# An antibody Fv against a RelE/StbE family toxin

The starting design was an antibody Fv modelled against an addiction module toxin of the RelE/StbE family from Leptospiraceae. It sat across the target's strands and an adjoining acidic loop.

Target sequence: MFQIAETETFEEEIKALRLQQRFDKARKTIYSMLKENPYYGKKLKGNYAGLYRYRLGDYRLIYSIDEEEQIVFMLHVVQRKDAY

Starting design: VH: QVQLVESGGGLVKPGGSLRLSCAASGFTFSDARMNWVRQAPGKGLEWVGRIRNKEDGGTTDHAAPVKGRFAISRDDSENTLYLQMNSLKTEDTAVYYCTTSVFLSGNGVSVYKQVWGQGTMVTVSS VL: DIQMTQSPSSLSASVGDRVTITCRAGQSIDNLLNWYQQKPGKAPKLLIYANGRLPSGVPSRFSGSGSGTDFTLTISSLQREDFATYYCQQKKSGYSFGGGTKVEIK

All structures and binding outcomes here were computed, and none was measured. Binder residues are marked HC (heavy chain) or LC (light chain) and numbered sequentially along each chain; unmarked residues belong to the target.

On the strands, HC Phe103 lay against Gln3, Ala5 and Ile71, HC Tyr112 against Ile71 and Phe73, and LC Tyr49 against Thr7 and Phe73. At the acidic loop, HC Arg50 and HC Arg52 formed salt bridges with Glu68, while HC Arg33, LC Lys91 and LC Tyr95 engaged Glu69. Each step was compared with the parent, the best design up to that point.

## CDR-H3 and the light-chain loops

In step 1, with threonine in place of HC Val109 and alanine in place of LC Asn31, predicted binding moved upward. LC Ala31, in CDR-L1, kept the contact with Leu51, and a methyl group may have suited that nonpolar neighbour better than an amide. In CDR-H3, HC Val109 had grazed Glu6 and Glu11, whereas the threonine found no lasting partner. Neither change could be credited alone, and both were carried forward.

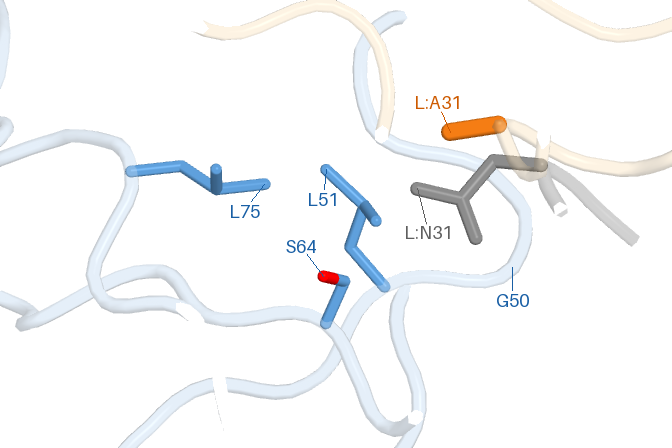
Alanine (orange) in place of LC Asn31 (gray), with target Gly50, Leu51, Ser64 and Leu75 in blue. Here and below, any dashes link polar atoms that lie close in one sampled model; the text goes by what most predictions agree on, which may be fewer bonds.

When step 2 put isoleucine in place of HC Val102 and threonine in place of LC Lys91, the Fv became a tighter predicted partner. HC position 102 made no stable contact either way. LC Thr91, in CDR-L3, gave up the salt bridge to Glu69 and only brushed Asp66, while LC Arg53 gained a salt bridge to Glu8. This trade did not clearly explain the gain, but it suggested that the lysine's bridge was dispensable. Both changes were kept.

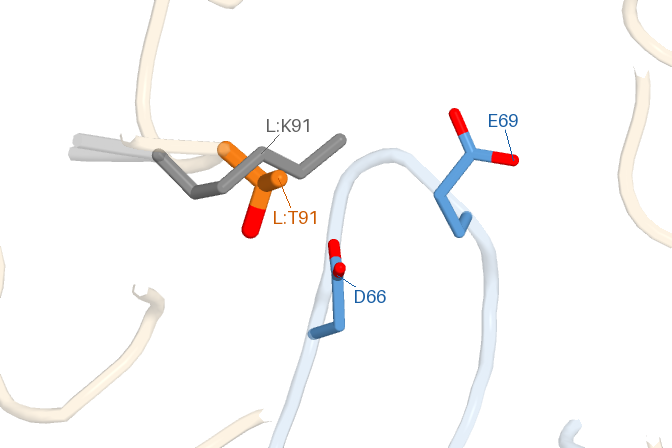
Threonine in place of LC Lys91, near target Asp66 and Glu69.

## The aromatic side chains

Given valine in place of HC Phe103 and asparagine in place of LC Tyr49 in step 3, modelled binding stayed about level. The valine still reached Gln3 and Ile71, suggesting that this site did not need a ring. LC Asn49, a framework residue, remained against Phe73 and hydrogen-bonded to Ser64 instead of Asp66. The parent was retained.

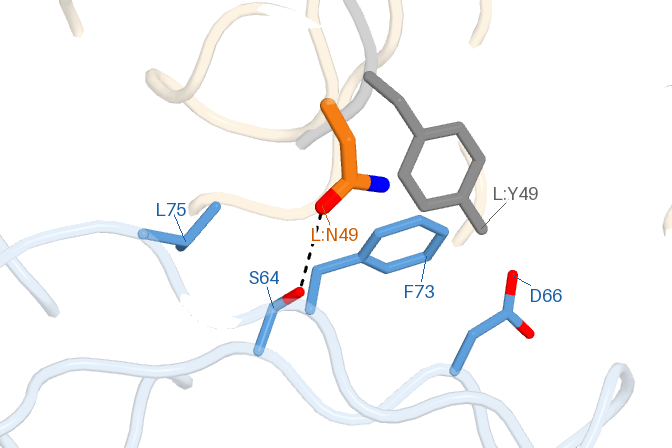
Asparagine in place of LC Tyr49, among target Ser64, Asp66, Phe73 and Leu75.

Step 4, pairing valine in place of HC Phe103 with leucine in place of HC Tyr112, was predicted to destabilize the complex greatly. Both rings had rested on Ile71, but the variant could not be placed reliably, so its contacts were unknown. Since the valine had been tolerated in step 3, suspicion fell on losing the tyrosine, or both rings at once. Neither change was kept.

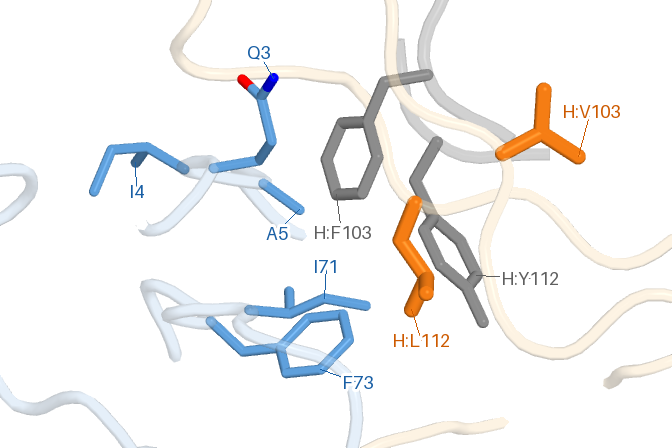
Valine in place of HC Phe103 and leucine in place of HC Tyr112, laid onto the parent's pose beside target Gln3, Ile71 and Phe73.

Introduced in step 5, glutamate in place of LC Tyr49 and histidine in place of LC Tyr95 were a setback for predicted binding. LC Glu49 still met Phe73 but lost the hydrogen bond to Asp66, whose like charge may have repelled it. LC His95 kept a hydrogen bond to Glu69 without the tyrosine's packing. HC Arg52 also lost its salt bridge to Glu68, although HC Arg50 gained one to Glu69. The parent stood.

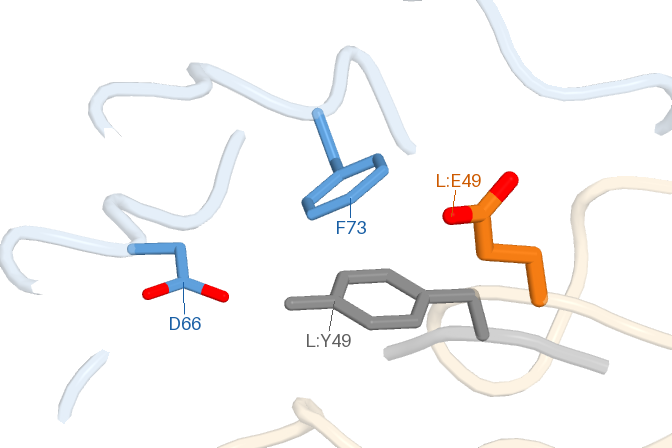
Glutamate in place of LC Tyr49, near target Asp66 and Phe73.

## The target's first strand and its neighbours

After step 6 put leucine in place of HC Phe103, leucine in place of HC Ser110 and alanine in place of LC Arg53, computed binding moved upward. HC Leu103 preserved the contacts with Gln3 and Ile71. Where the serine had skimmed Gln3 and Ile4, HC Leu110 lay against Gln3 and made a backbone-to-backbone hydrogen bond with Glu6. LC Ala53, in CDR-L2, settled on Thr7, giving up the arginine's bonds to Glu8 and Glu12. A closer fit along the strand may have outweighed those losses. All three changes entered the parent.

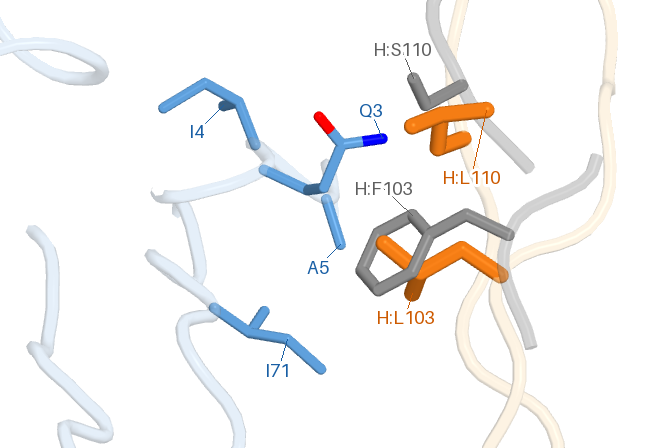
Leucines in place of HC Ser110 and HC Phe103, beside target Gln3, Ile4, Ala5 and Ile71.

With lysine in place of HC Gly106 and asparagine in place of LC Leu32, step 7 gave the target a tighter predicted partner. The lysine added only a glancing contact with Glu11. LC Leu32 had pressed on Asp66; the asparagine touched it lightly, and LC Thr91 now hydrogen-bonded to it. Polar company plausibly suited that carboxylate better than a hydrocarbon did. Both changes were carried forward.

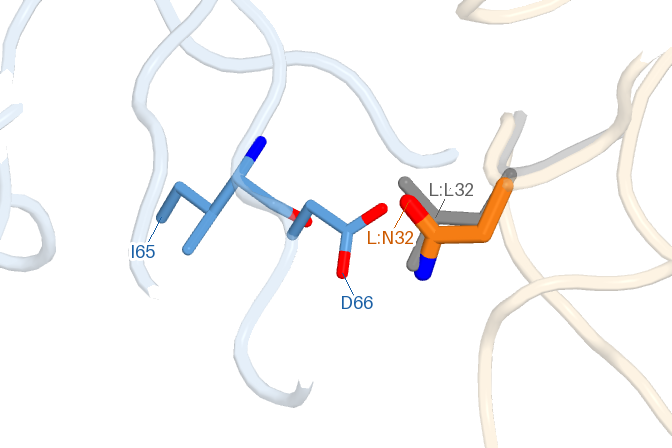
Asparagine in place of LC Leu32, near target Ile65 and Asp66.

Given alanine in place of both HC Thr109 and HC Tyr112 in step 8, predicted binding dropped sharply. The threonine had by then come to rest on Glu6, and the tyrosine covered Ile71 and Phe73. Neither alanine held a contact. Uncovering the hydrophobic pair was a likely cost, consistent with step 4, and the changes were discarded.

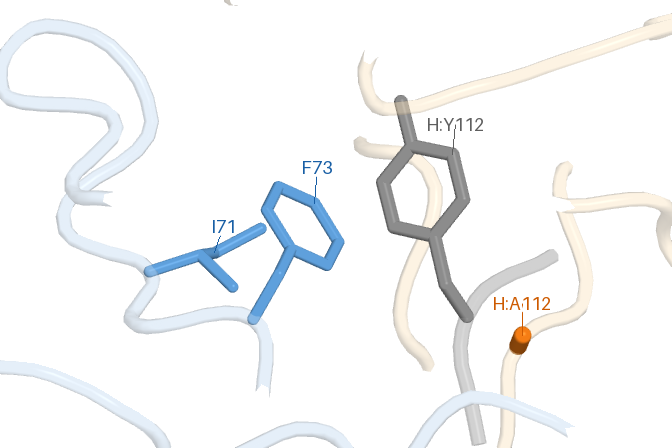
Alanine in place of HC Tyr112, with target Ile71 and Phe73.

In step 9, serine in place of HC Leu110 and serine in place of LC Ala53 destabilized the modelled complex. HC Ser110 kept the backbone bond to Glu6 but lost the packing against Gln3, while LC Ser53 still met Thr7. The leucine's side chain therefore seemed to offer something beyond backbone pairing, and the parent was retained.

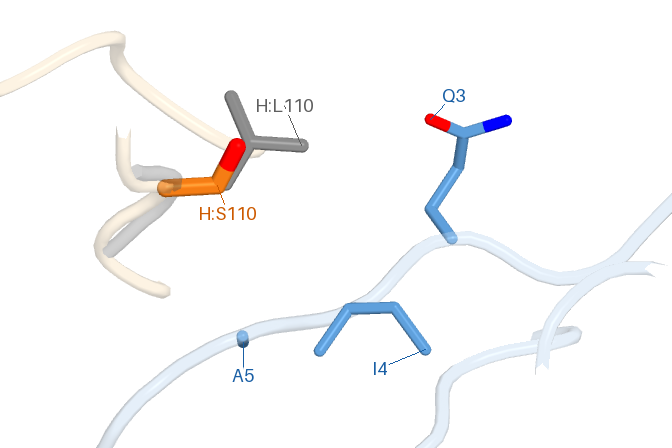
Serine in place of HC Leu110, beside target Gln3, Ile4 and Ala5.

## The hydrophobic patch and its rim

Introduced in step 10, aspartate in place of HC Leu103 and serine in place of LC Ala50 were a large setback for expected binding. The leucine had contacted Gln3 and Ile71, and the alanine Phe73. No trustworthy pose emerged, but burying a charge and a hydroxyl against nonpolar surface would probably have been costly, since both must shed water. Neither change was kept.

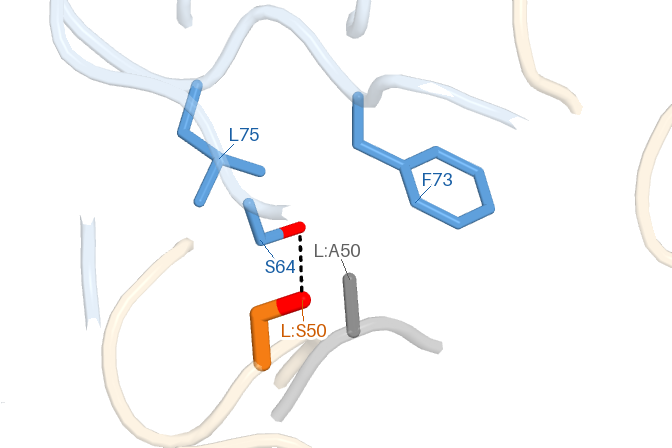
Serine in place of LC Ala50, with target Ser64, Phe73 and Leu75.

After step 11 put serine in place of LC Asn32 and isoleucine in place of LC Leu54, computed binding moved downward. The serine brushed Ile65 and Asp66 as the asparagine had, and the isoleucine lost only a faint contact with Glu8. These small differences did not explain the result. The parent stood.

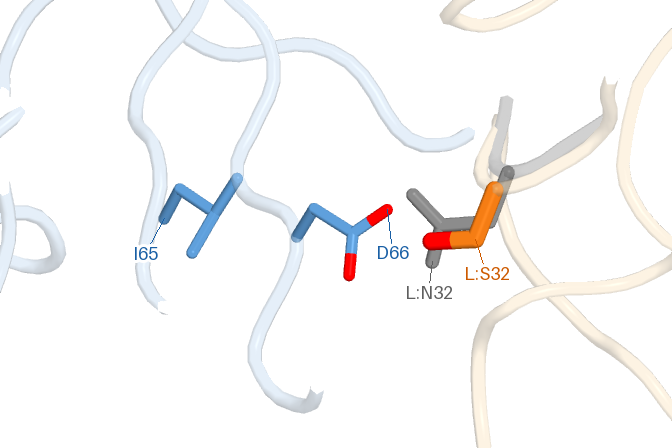
Serine in place of LC Asn32, near target Ile65 and Asp66.

With histidine in place of HC Leu103 and arginine in place of LC Leu54 in step 12, the Fv became a far looser predicted partner. The arginine merely grazed Glu8, like the leucine before it. HC His103 kept Ile71 but lost Gln3, and its polar ring may have matched this site poorly. The changes were dropped.

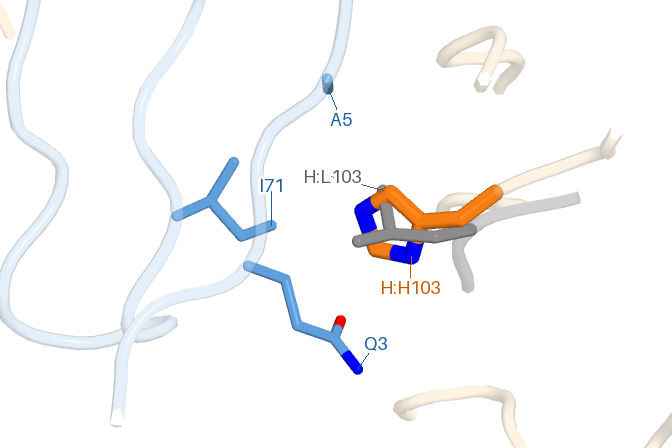
Histidine in place of HC Leu103, among target Gln3, Ala5 and Ile71.

Given tyrosine in place of HC Leu110 and isoleucine in place of HC Val111 in step 13, modelled binding stayed roughly level. HC Tyr110 kept the backbone bond to Glu6, and HC position 111 remained at that residue's fringe. Packing was lost between HC position 110 and Gln3, and between HC Leu103 and Ile71, with no evident penalty. Set beside step 9, this hinted that bulk at HC position 110 mattered more than one particular contact. The parent was retained.

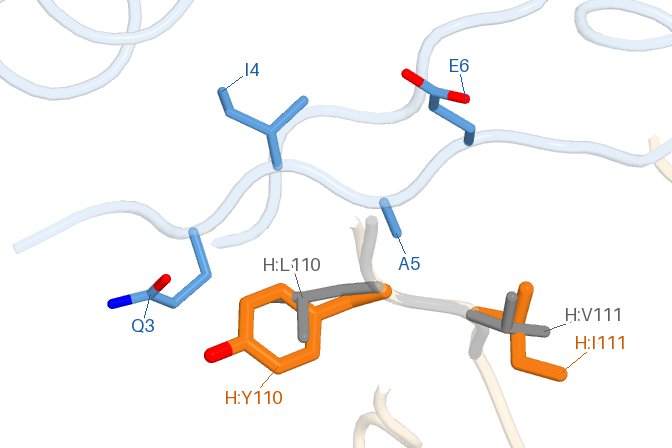
Tyrosine in place of HC Leu110 and isoleucine in place of HC Val111, along target Gln3 to Glu6.

In step 14, tyrosine in place of HC Leu103 and phenylalanine in place of LC Tyr95 strongly destabilized the predicted complex. HC Tyr103 left Gln3, lay on Ile71 and Phe73 and hydrogen-bonded to Glu69, while HC Tyr112 lost Ile71, perhaps through crowding. Lacking a hydroxyl, LC Phe95 kept Glu68 but lost Glu69, and the bond from LC Thr91 to Asp66 also disappeared. Either change could have been responsible, and neither was kept.

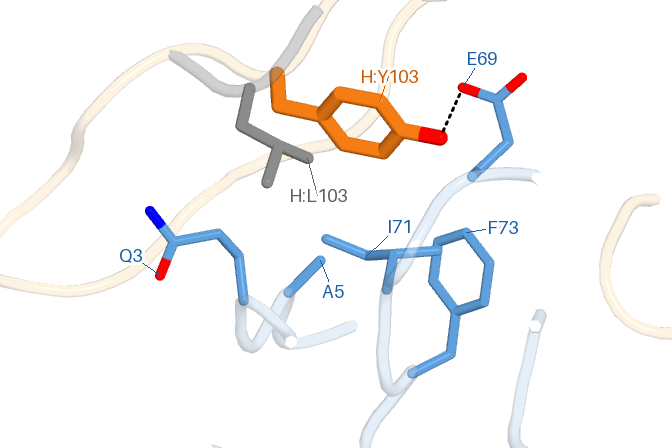
Tyrosine in place of HC Leu103, with target Gln3, Glu69, Ile71 and Phe73.

Introduced in step 15, glycine in place of HC Leu103 and methionine in place of HC Leu110 were a severe setback for computed binding. The glycine lost the leucine's contacts. The methionine spread over Gln3, Ala5 and Ile71, and its backbone paired with Ile4 instead of Glu6. The loop appeared to have shifted toward the vacated space without making up for the missing side chain. The parent stood.

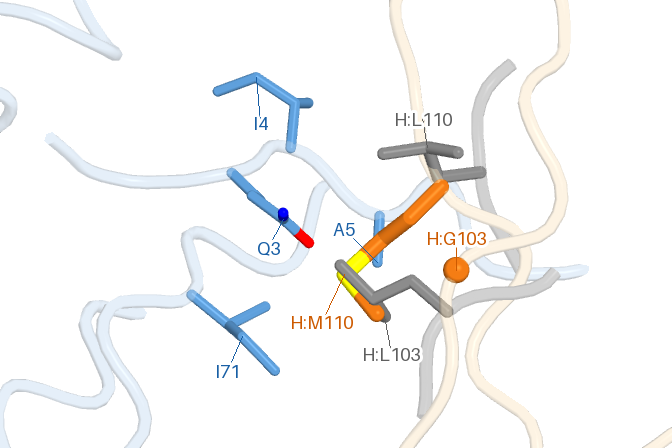
Methionine in place of HC Leu110 and glycine in place of HC Leu103, beside target Gln3, Ile4, Ala5 and Ile71.

After step 16 put asparagine in place of HC Val111 and methionine in place of HC Tyr112, predicted binding moved steeply downward. The asparagine stayed peripheral, near Glu6 and Glu11. The methionine reached Phe73 but not Ile71, and LC Thr91 lost its bond to Asp66. A flexible chain seemed a poor substitute for the broad ring, and the changes were discarded.

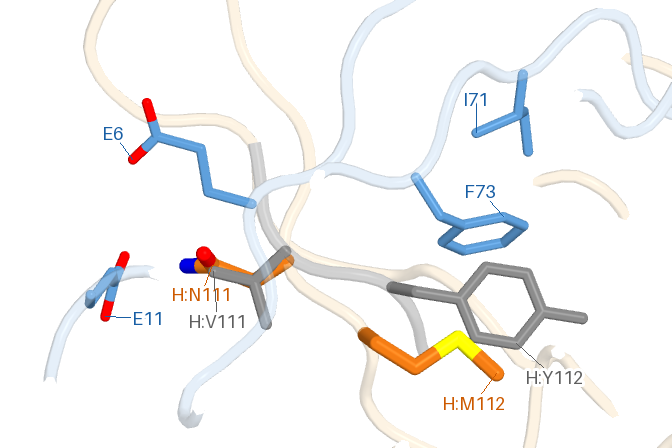
Methionine in place of HC Tyr112 and asparagine in place of HC Val111, with target Glu6, Glu11, Ile71 and Phe73.

## The whole interface

The best design emerged at step 7 and combined the changes of steps 1, 2, 6 and 7. It was predicted to bind far better than the start, with a confidently modelled interface.

Final design: VH: QVQLVESGGGLVKPGGSLRLSCAASGFTFSDARMNWVRQAPGKGLEWVGRIRNKEDGGTTDHAAPVKGRFAISRDDSENTLYLQMNSLKTEDTAVYYCTTSILLSKNGTLVYKQVWGQGTMVTVSS VL: DIQMTQSPSSLSASVGDRVTITCRAGQSIDANLNWYQQKPGKAPKLLIYANGALPSGVPSRFSGSGSGTDFTLTISSLQREDFATYYCQQTKSGYSFGGGTKVEIK

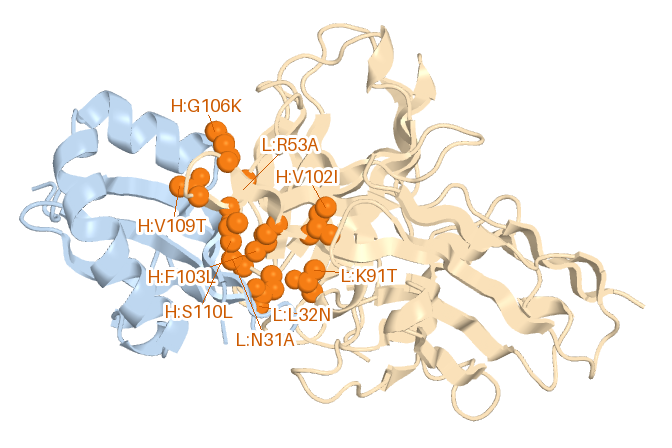
The final complex, with the target pale blue, the binder pale orange and side chains that differ from the start as orange spheres.

The predictions favored nonpolar cover for Ile71 and Phe73, from tyrosine at HC position 112 and a hydrophobic residue such as leucine at HC position 103, supported by LC Tyr49 and LC Ala50. Along the first strand, they favored a bulky residue at HC position 110, its backbone paired with Glu6. The acidic stretch was best met by HC Arg33, HC Arg50, HC Arg52 and LC Tyr95 around Glu68 and Glu69, and by the neutral, polar LC Asn32 and LC Thr91 near Asp66.

Because changes always came in groups, each preference remained an inference. The predictions argued most consistently against removing the ring at HC position 112, and against glycine or a side chain with a polar or charged group at HC position 103.